# Mutating a minibinder against bacterial enoyl-(acyl carrier protein) reductase

The target was bacterial enoyl-(acyl carrier protein) reductase.

Target sequence: MFYLTKAALPYLNRGSSIINTTSRVAYEGDKDVIDYSATKGAIVSFTRSMALSLADKWIRVNAVAPGPSWTPLNVSTYSKEHVATLGTNSPIGRAAQTFEIAPAYVYLAADESMYVTGQVVHVNGGLIRYS

Starting binder: PRRFVYIDADGGAYVRDGDDVLYELEPDPEFARAIYERLRDRVSRDSPVLVFPAQASPAAERRAAALLRRILERLR

The predicted pose of the binder on its target:
């Protein structure tokens, strides 16, 4: 995350929008993916710090925190048993499709969200209720 | 948007300069395209949009950052 943002900084201008991707595990924790969850937590802090640093330049920095979703990474990473149950413990009862996650990125990029910076939009089927 | 840049941790990229697709690299162009198509008229033309969906490793990020620098230089 840091290297990508550093590479982009010379090319950003007024009205730019940067959208990072964190995860529900940054907020819930998950004993089976401690390193992954720590990395995702760092993205939350990084998003907030960069938003503060770039606000006077009219550059917004936000993140999306997906819950369980069907992505090529999930299919290639998880066991067949894990894939079979992905998202079934969420209140919605299933994993999200990519088209259900994409609107959060659209909102954060769009001019309609010009007052939103340093924030995380959670898209998780009801798994996280307090942040 | 004139600059829509989507670069993921696996080296995939989807880069548009307005209506021109400059890069479309695996593995996840469908997600990037879904974002772009729904966004096209909701952002000022001169407001770059950068999406960084995930990081796999420091080495993968360094490669993606090198690609991003080349892409952004071409868009100047």
């Amino acid at each position: 995350m840091f290297y990508l943002t550093k590479a982009a900084l010379p090319y950003l201008n007024r009205g730019s929008s940067i959208i990072n991707t964190t995860s529900r595990v940054a907020y819930e924790g998950d004993k089976d993916v401690i390193d992954y969850s720590a990395t995702k937590g760092a993205i939350v802090s990084f998003t907030r710090s960069m938003a503060l640093s770039l606000a006077d330049k009219w550059i917004r920095v936000n993140a999306v925190a997906p819950g369980p979703s069907w992505t090529p990474l999930n299919v290639s990473t998880y066991s067949k048993e894990h894939v079979a149950t992905l998202g079934t413990n969420s209140p919605i009862g299933r994993a999200a499709q990519t088209f259900e996650i994409a609107p959060a990125y659209v909102y954060l990029a769009a001019d309609e969200s010009m007052y939103v910076t340093g924030q995380v939009v959670h898209v998780n089927g009801g798994l996280i209720r307090y942040s | 948007p004139r600059r829509f840049v989507y670069i993921d941790a696996d080296g995939g990229a989807y880069v548009r300069d307005g209506d021109d697709v400059l890069y479309e690299l695996e593995p996840d162009p469908e997600f990037a395209r879904a974002i772009y198509e729904r966004l096209r008229d909701r952002v000022s033309r001169d407001s770059p949009v950068l999406v960084f969906p995930a990081q796999a490793s420091p080495a993968a990020e360094r490669r993606a950052a090198a690609l991003l620098r080349r892409i952004l230089e071409r868009l100047r």

All structures and effects on binding described here were computational predictions, not measurements.

## Trial 1: Arg38Glu

With Arg38Glu in the binder, the complex was predicted to form less readily. Arg38, in the first helix, had rested against target Pro103 and Val106. Glutamate reversed the charge and shortened the side chain, and either might have mattered, but the variant could not be placed reliably. The starting binder remained the working design.

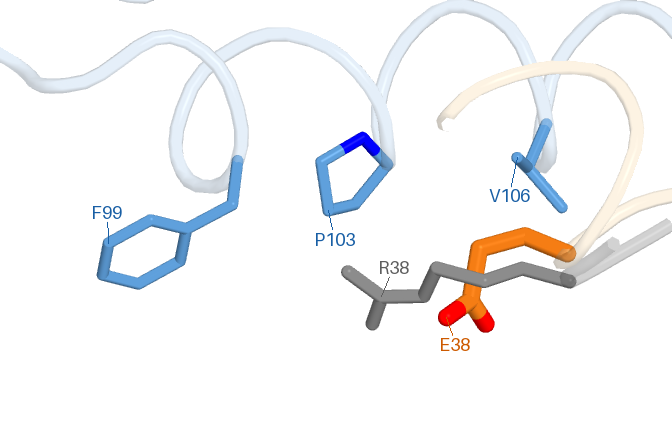
Arg38Glu near target Phe99, Pro103 and Val106, with the old side chain gray, the new one orange and target residues blue. Throughout, dashed lines are the polar contacts of just the one model drawn; the description keeps to bonds found in a majority of the models.

## Trial 2: Pro48Ser + Pro53Ser

Pro48Ser + Pro53Ser was predicted to benefit binding. Ser48, in the binder's fourth strand, kept the backbone pairing with target Ser17 and exchanged packing against Asn13 and Ser16 for a backbone hydrogen bond to Ser16. Loop residue 53 lost its bond to target Thr21. Removing proline's constraints may have let the strand settle, though neither mutation was tested alone. Both were carried forward.

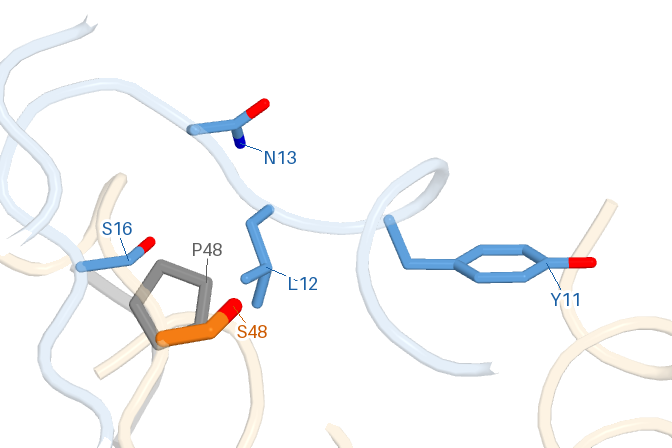
Pro48Ser beside target Tyr11, Leu12, Asn13 and Ser16.

## Trial 3: Arg38Lys + Arg42Ala + Val49Trp

Binding was modelled for Arg38Lys + Arg42Ala + Val49Trp, which hurt it badly. Loop residue Arg42 had formed a salt bridge with target Glu112, and strand residue Val49 had met target Ala109. Tryptophan may have been too bulky there, but with no dependable structure the cause stayed open.

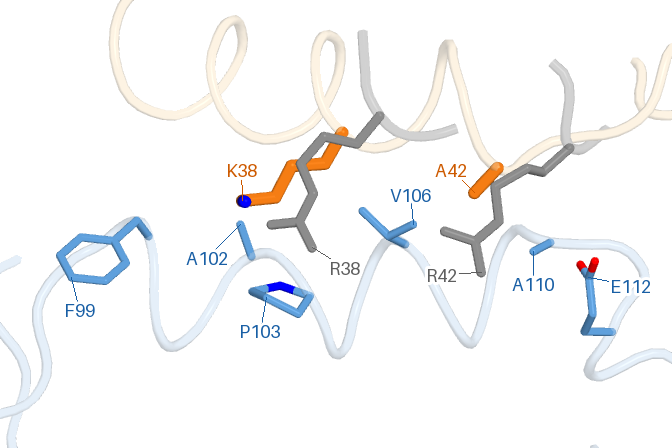
Arg38Lys and Arg42Ala near target Pro103, Val106, Ala110 and Glu112.

## Trial 4: Leu50Phe

With Leu50Phe, the binder was expected to hold the target more firmly. This strand position kept its backbone bonds to target Ser17 and Ile19, while its side-chain partners shifted from Ala8, Leu12 and Ile18 to Ala8, Tyr11 and Leu12. The larger ring plausibly filled this hydrophobic patch better. Phe50 joined the working design.

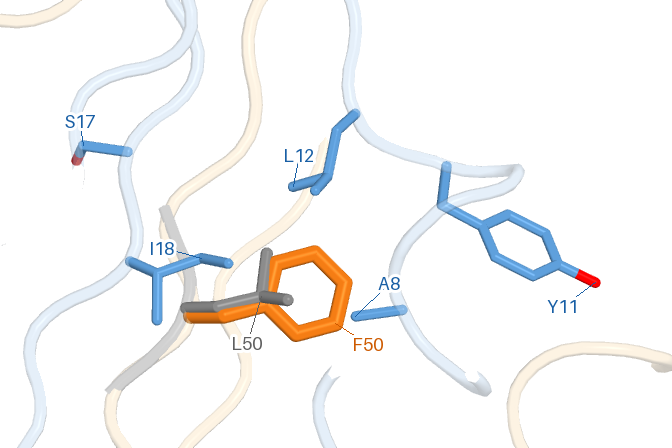
Leu50Phe among target Ala8, Tyr11, Leu12 and Ile18.

## Trial 5: Phe50Asp

The model suggested that Phe50Asp left affinity far lower than before. No trustworthy complex emerged. Aspartate removed the ring from target Ala8, Tyr11 and Leu12, and burying its charge among them would probably have been costly. Phe50 stayed.

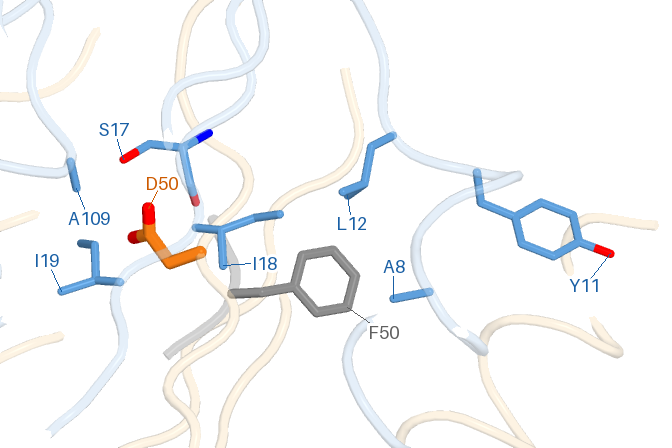
Phe50Asp among target Ala8, Tyr11, Leu12 and Ile18.

## Trial 6: Arg38Tyr + Arg69Asn + Leu72Val

Predicted affinity after Arg38Tyr + Arg69Asn + Leu72Val stood far below that of the working design. Tyr38 still met target Val106. In the binder's second helix, Val72 still met target Tyr11, while Asn69 largely lost arginine's contact with target Ala7. These modest changes did not explain so large a drop.

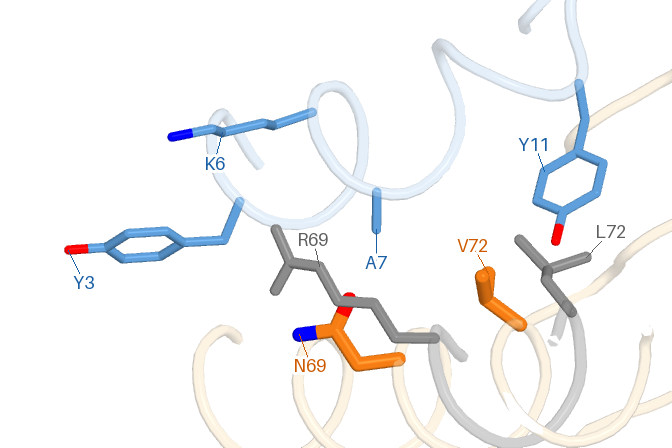
Leu72Val and Arg69Asn near target Ala7 and Tyr11.

## Trial 7: Arg42Ala + Glu61Asp

After Arg42Ala + Glu61Asp, the complex was expected to form about as readily. Ala42 lost the salt bridge to target Glu112 but kept its backbone bond to Asp111, suggesting that the bridge was dispensable. Asp61, in the second helix, preserved glutamate's hydrogen bonds to the target backbone from Met1 to Leu4. Acidic side chains generally suit the exposed amides at a helix's start. Neither mutation was kept.

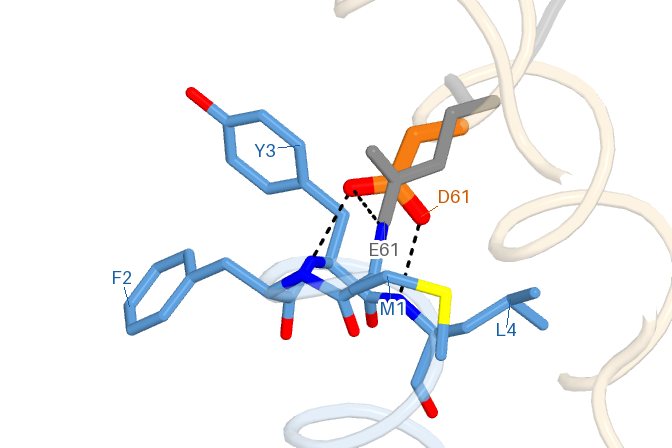
Glu61Asp beside target Met1, Phe2, Tyr3 and Leu4.

## Trial 8: Asp10Ser + Leu72Phe

Applied to this binder, Asp10Ser + Leu72Phe was predicted to be neutral for binding. Loop residue 10 gave up only a glancing contact with target Leu73. Phe72 still lay against target Tyr11, though without the backbone hydrogen bond, so a ring seemed tolerable there. The working design was unchanged.

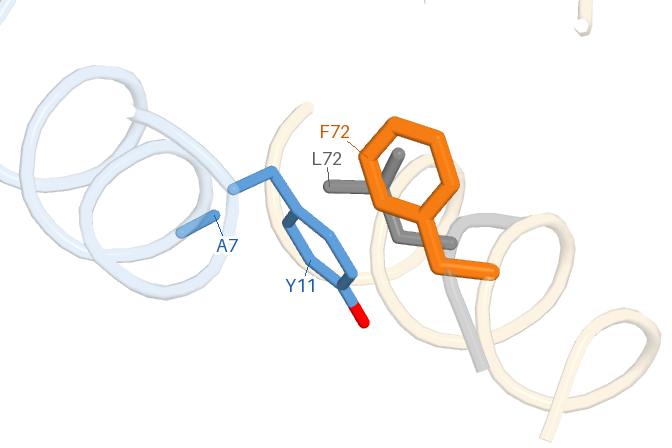
Leu72Phe near target Ala7 and Tyr11.

## Trial 9: Leu72Ile

Leu72Ile was evaluated next and hurt predicted binding. Isoleucine touched target Ala7 and Tyr11 but lost the backbone bond to Tyr11. Phe72 had also lost that bond, so a likelier cause was branching close to the backbone, which suits helices poorly and which Val72 shared.

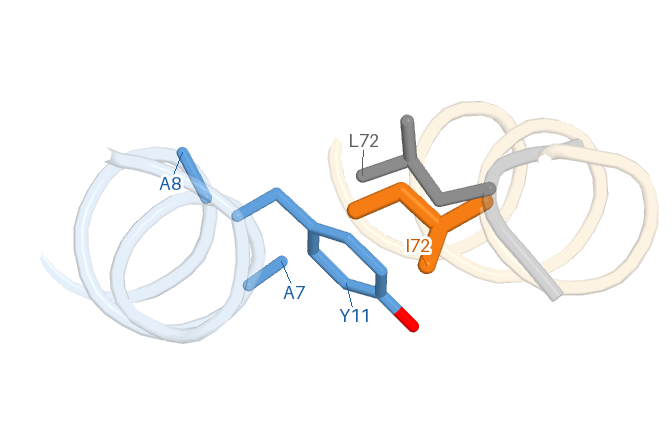
Leu72Ile near target Ala7, Ala8 and Tyr11.

## Trial 10: Val49Pro

With Val49Pro, the modelled binder held the target much less firmly. Contact with target Ala109 survived, but neighbouring binder residue Ser48 lost its backbone pairing with target Ser17. Proline, which is rigid and lacks an amide hydrogen, probably distorted the strand.

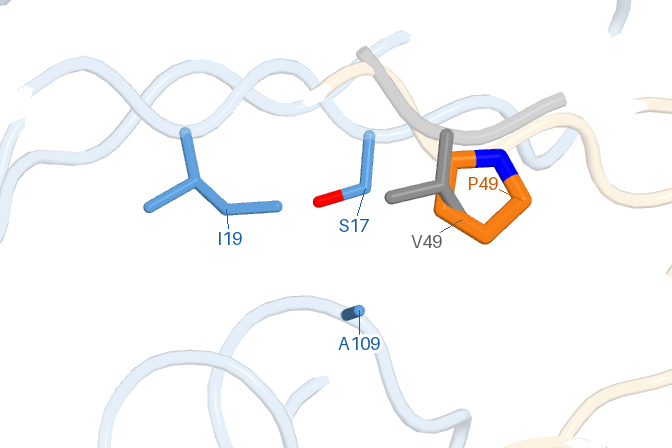
Val49Pro near target Ser17, Ile19 and Ala109.

## Trial 11: Asp10Glu + Ala64Met + Ala65Thr

The model suggested that Asp10Glu + Ala64Met + Ala65Thr left affinity about where it was. Binder residue 10 remained peripheral. In the second helix, Met64 gained packing against target Leu4, while Thr65 lost it and kept Tyr3. The changes may have offset one another, and none was retained.

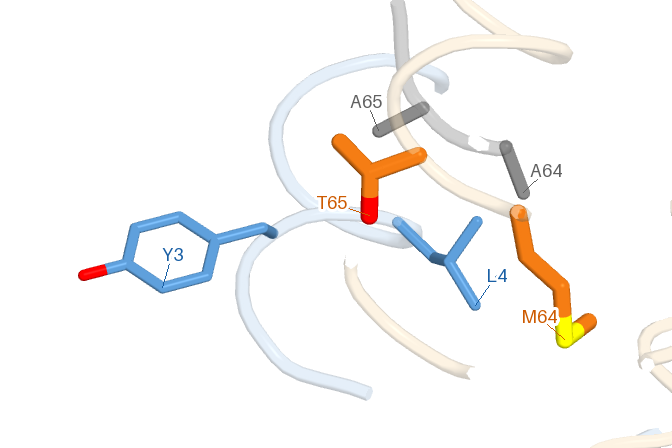
Ala65Thr and Ala64Met beside target Tyr3 and Leu4.

## Trial 12: Arg42Ile + Val49Leu + Leu72Gln

Computed affinity after Arg42Ile + Val49Leu + Leu72Gln fell far below that of the working design. The original residues had contacted target Glu112, Ala109 and Tyr11 respectively, whereas the variant's placement was uncertain. Crowding at position 49 or lost hydrophobicity at 72 could have contributed.

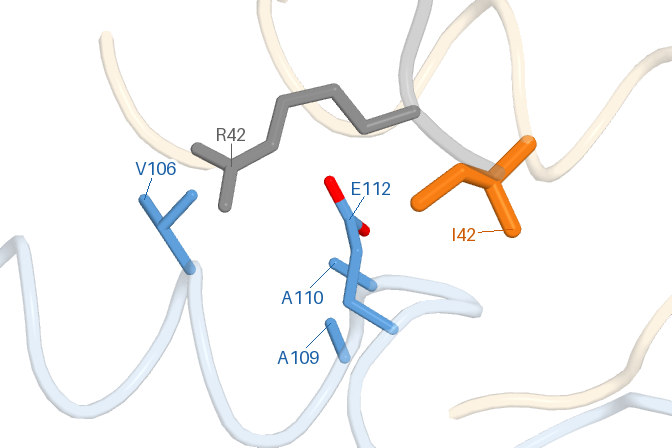
Arg42Ile, with the variant laid onto the earlier design's pose, near target Ala109, Ala110 and Glu112.

## Trial 13: Arg69Glu

With Arg69Glu, the complex was predicted to form about as readily. Glutamate leaned on target Ala7 as arginine had, suggesting that charge mattered little at this helix position. The working design kept Arg69.

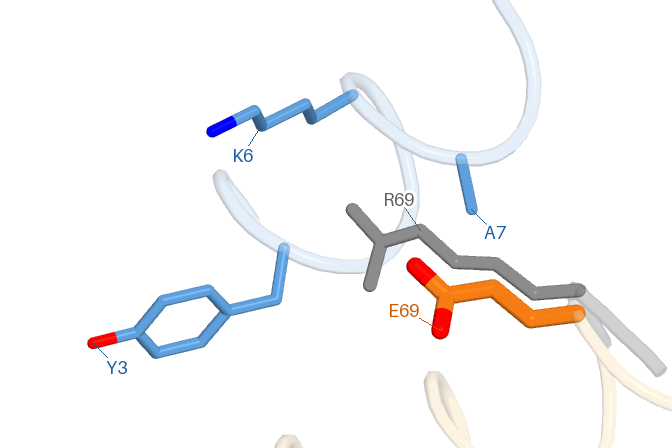
Arg69Glu near target Tyr3, Lys6 and Ala7.

## Trial 14: Phe31Tyr

Phe31Tyr was predicted to be neutral for binding. In the binder's first helix, the new ring retained target Thr98 and Ala102 but lost Ile101 and Tyr105. Partial coverage of this patch apparently sufficed, though the mutation was not adopted.

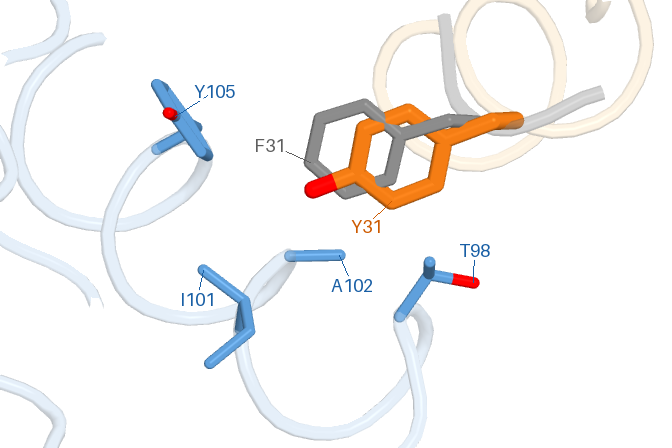
Phe31Tyr near target Thr98, Ile101, Ala102 and Tyr105.

## Trial 15: Ile35Trp + Val43Arg + Leu75Met

Binding was computed for Ile35Trp + Val43Arg + Leu75Met, which hurt it severely. Trp35, in the first helix, traded target Ala102 for Val106, and binder Phe31 lost contacts. Loop residue Arg43 gained hydrogen bonds and a salt bridge to target Asp111, but approached the positive target Arg60. Binder residue 75 still made no lasting contact. Crowding or repulsion may have outweighed the new bonds.

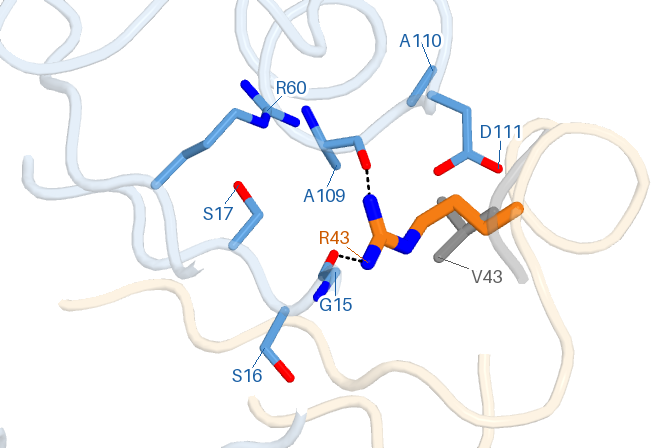
Val43Arg near target Gly15, Arg60, Ala109 and Asp111.

## Trial 16: Phe52His + Arg62Phe

With Phe52His + Arg62Phe, the binder was expected to hold the target less firmly. His52 kept the strand pairing with target Ile19 and Thr21 but lost Ile18, while helix residue 62 nearly let go of target Tyr3. Polar histidine may have suited its hydrophobic surroundings poorly, but its effect was not isolated.

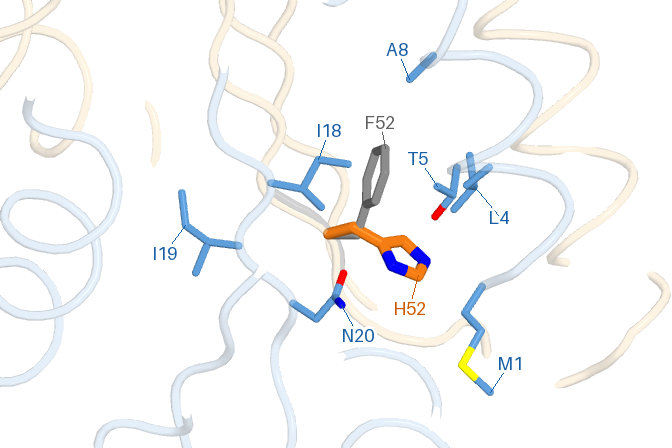
Phe52His among target Met1, Leu4, Ile18 and Ile19.

## Trial 17: Arg38Gln + Ser48Leu + Gln55Leu

The model suggested that Arg38Gln + Ser48Leu + Gln55Leu left affinity much lower. In the working design, Ser48 hydrogen-bonded to target Tyr11, Ser16 and Ser17, and leucine lost all these bonds. Gln38 still met target Val106, and loop residue 55 lost only a faint contact. The missing bonds offered a plausible but unproven explanation.

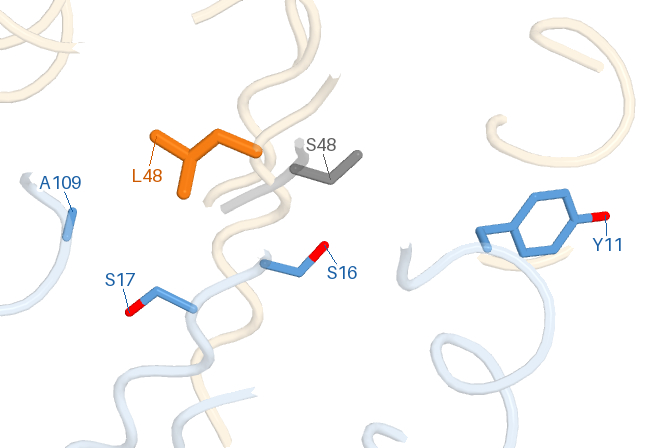
Ser48Leu near target Tyr11, Ser16 and Ser17.

## Trial 18: Leu22Val + Asp28Asn + Glu73Asp

Predicted affinity after Leu22Val + Asp28Asn + Glu73Asp stood above that of the working design. Strand residue 22 still had no stable target contact, loop residue 28 eased away from target Pro72, and helix residue 73 still only grazed target Tyr11. These contacts did not explain the gain, which may have been indirect: binder Ile35 reached target Val106, and binder Gln55 hydrogen-bonded to target Asn20. All three mutations were kept.

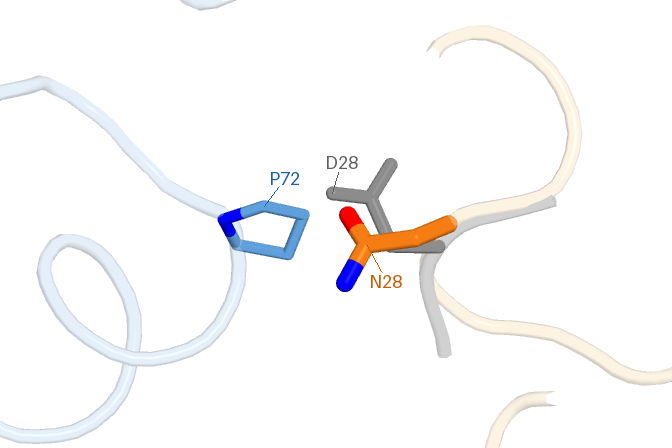
Asp28Asn beside target Pro72.

## What this target wants from a binder

The best design carried Leu22Val + Asp28Asn + Pro48Ser + Leu50Phe + Pro53Ser + Glu73Asp. It was predicted to bind far better than the start, with a confidently modelled interface.

Final binder: PRRFVYIDADGGAYVRDGDDVVYELEPNPEFARAIYERLRDRVSRDSSVFVFSAQASPAAERRAAALLRRILDRLR

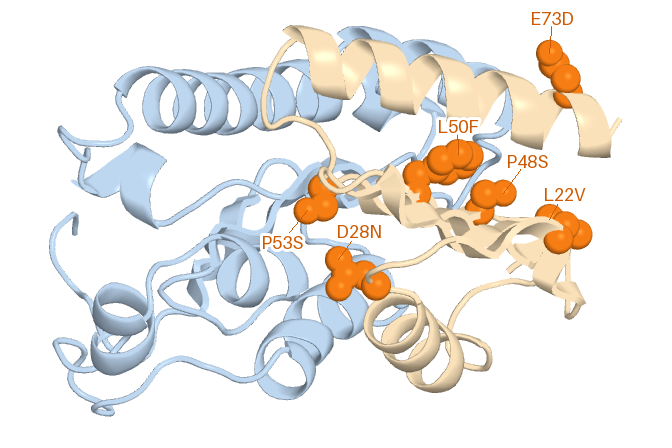
The final complex, with the target pale blue, the binder pale orange and side chains that differ from the start as orange spheres.

The predictions favored a binder strand, residues 48 to 52, paired with target Ser17, Ile19 and Thr21. It did best with serine at 48, valine at 49 and phenylalanine at 50 and 52, although only Phe50's benefit was isolated.

Around the strand, they favored hydrophobic binder residues at 31 and 35 against target Ala102 and Tyr105, arginine at 38 near target Val106, an acid at 61 capping the target's first helix, and leucine or phenylalanine at 72 against target Tyr11. The salt bridge from 42 and the charge at 69 appeared optional.

They disfavored glutamate at 38, proline at 49, aspartate at 50 and isoleucine at 72. Combined mutations also cautioned, less directly, against extra bulk at 35, 48 or 49, histidine at 52, and positive charge near target Arg60.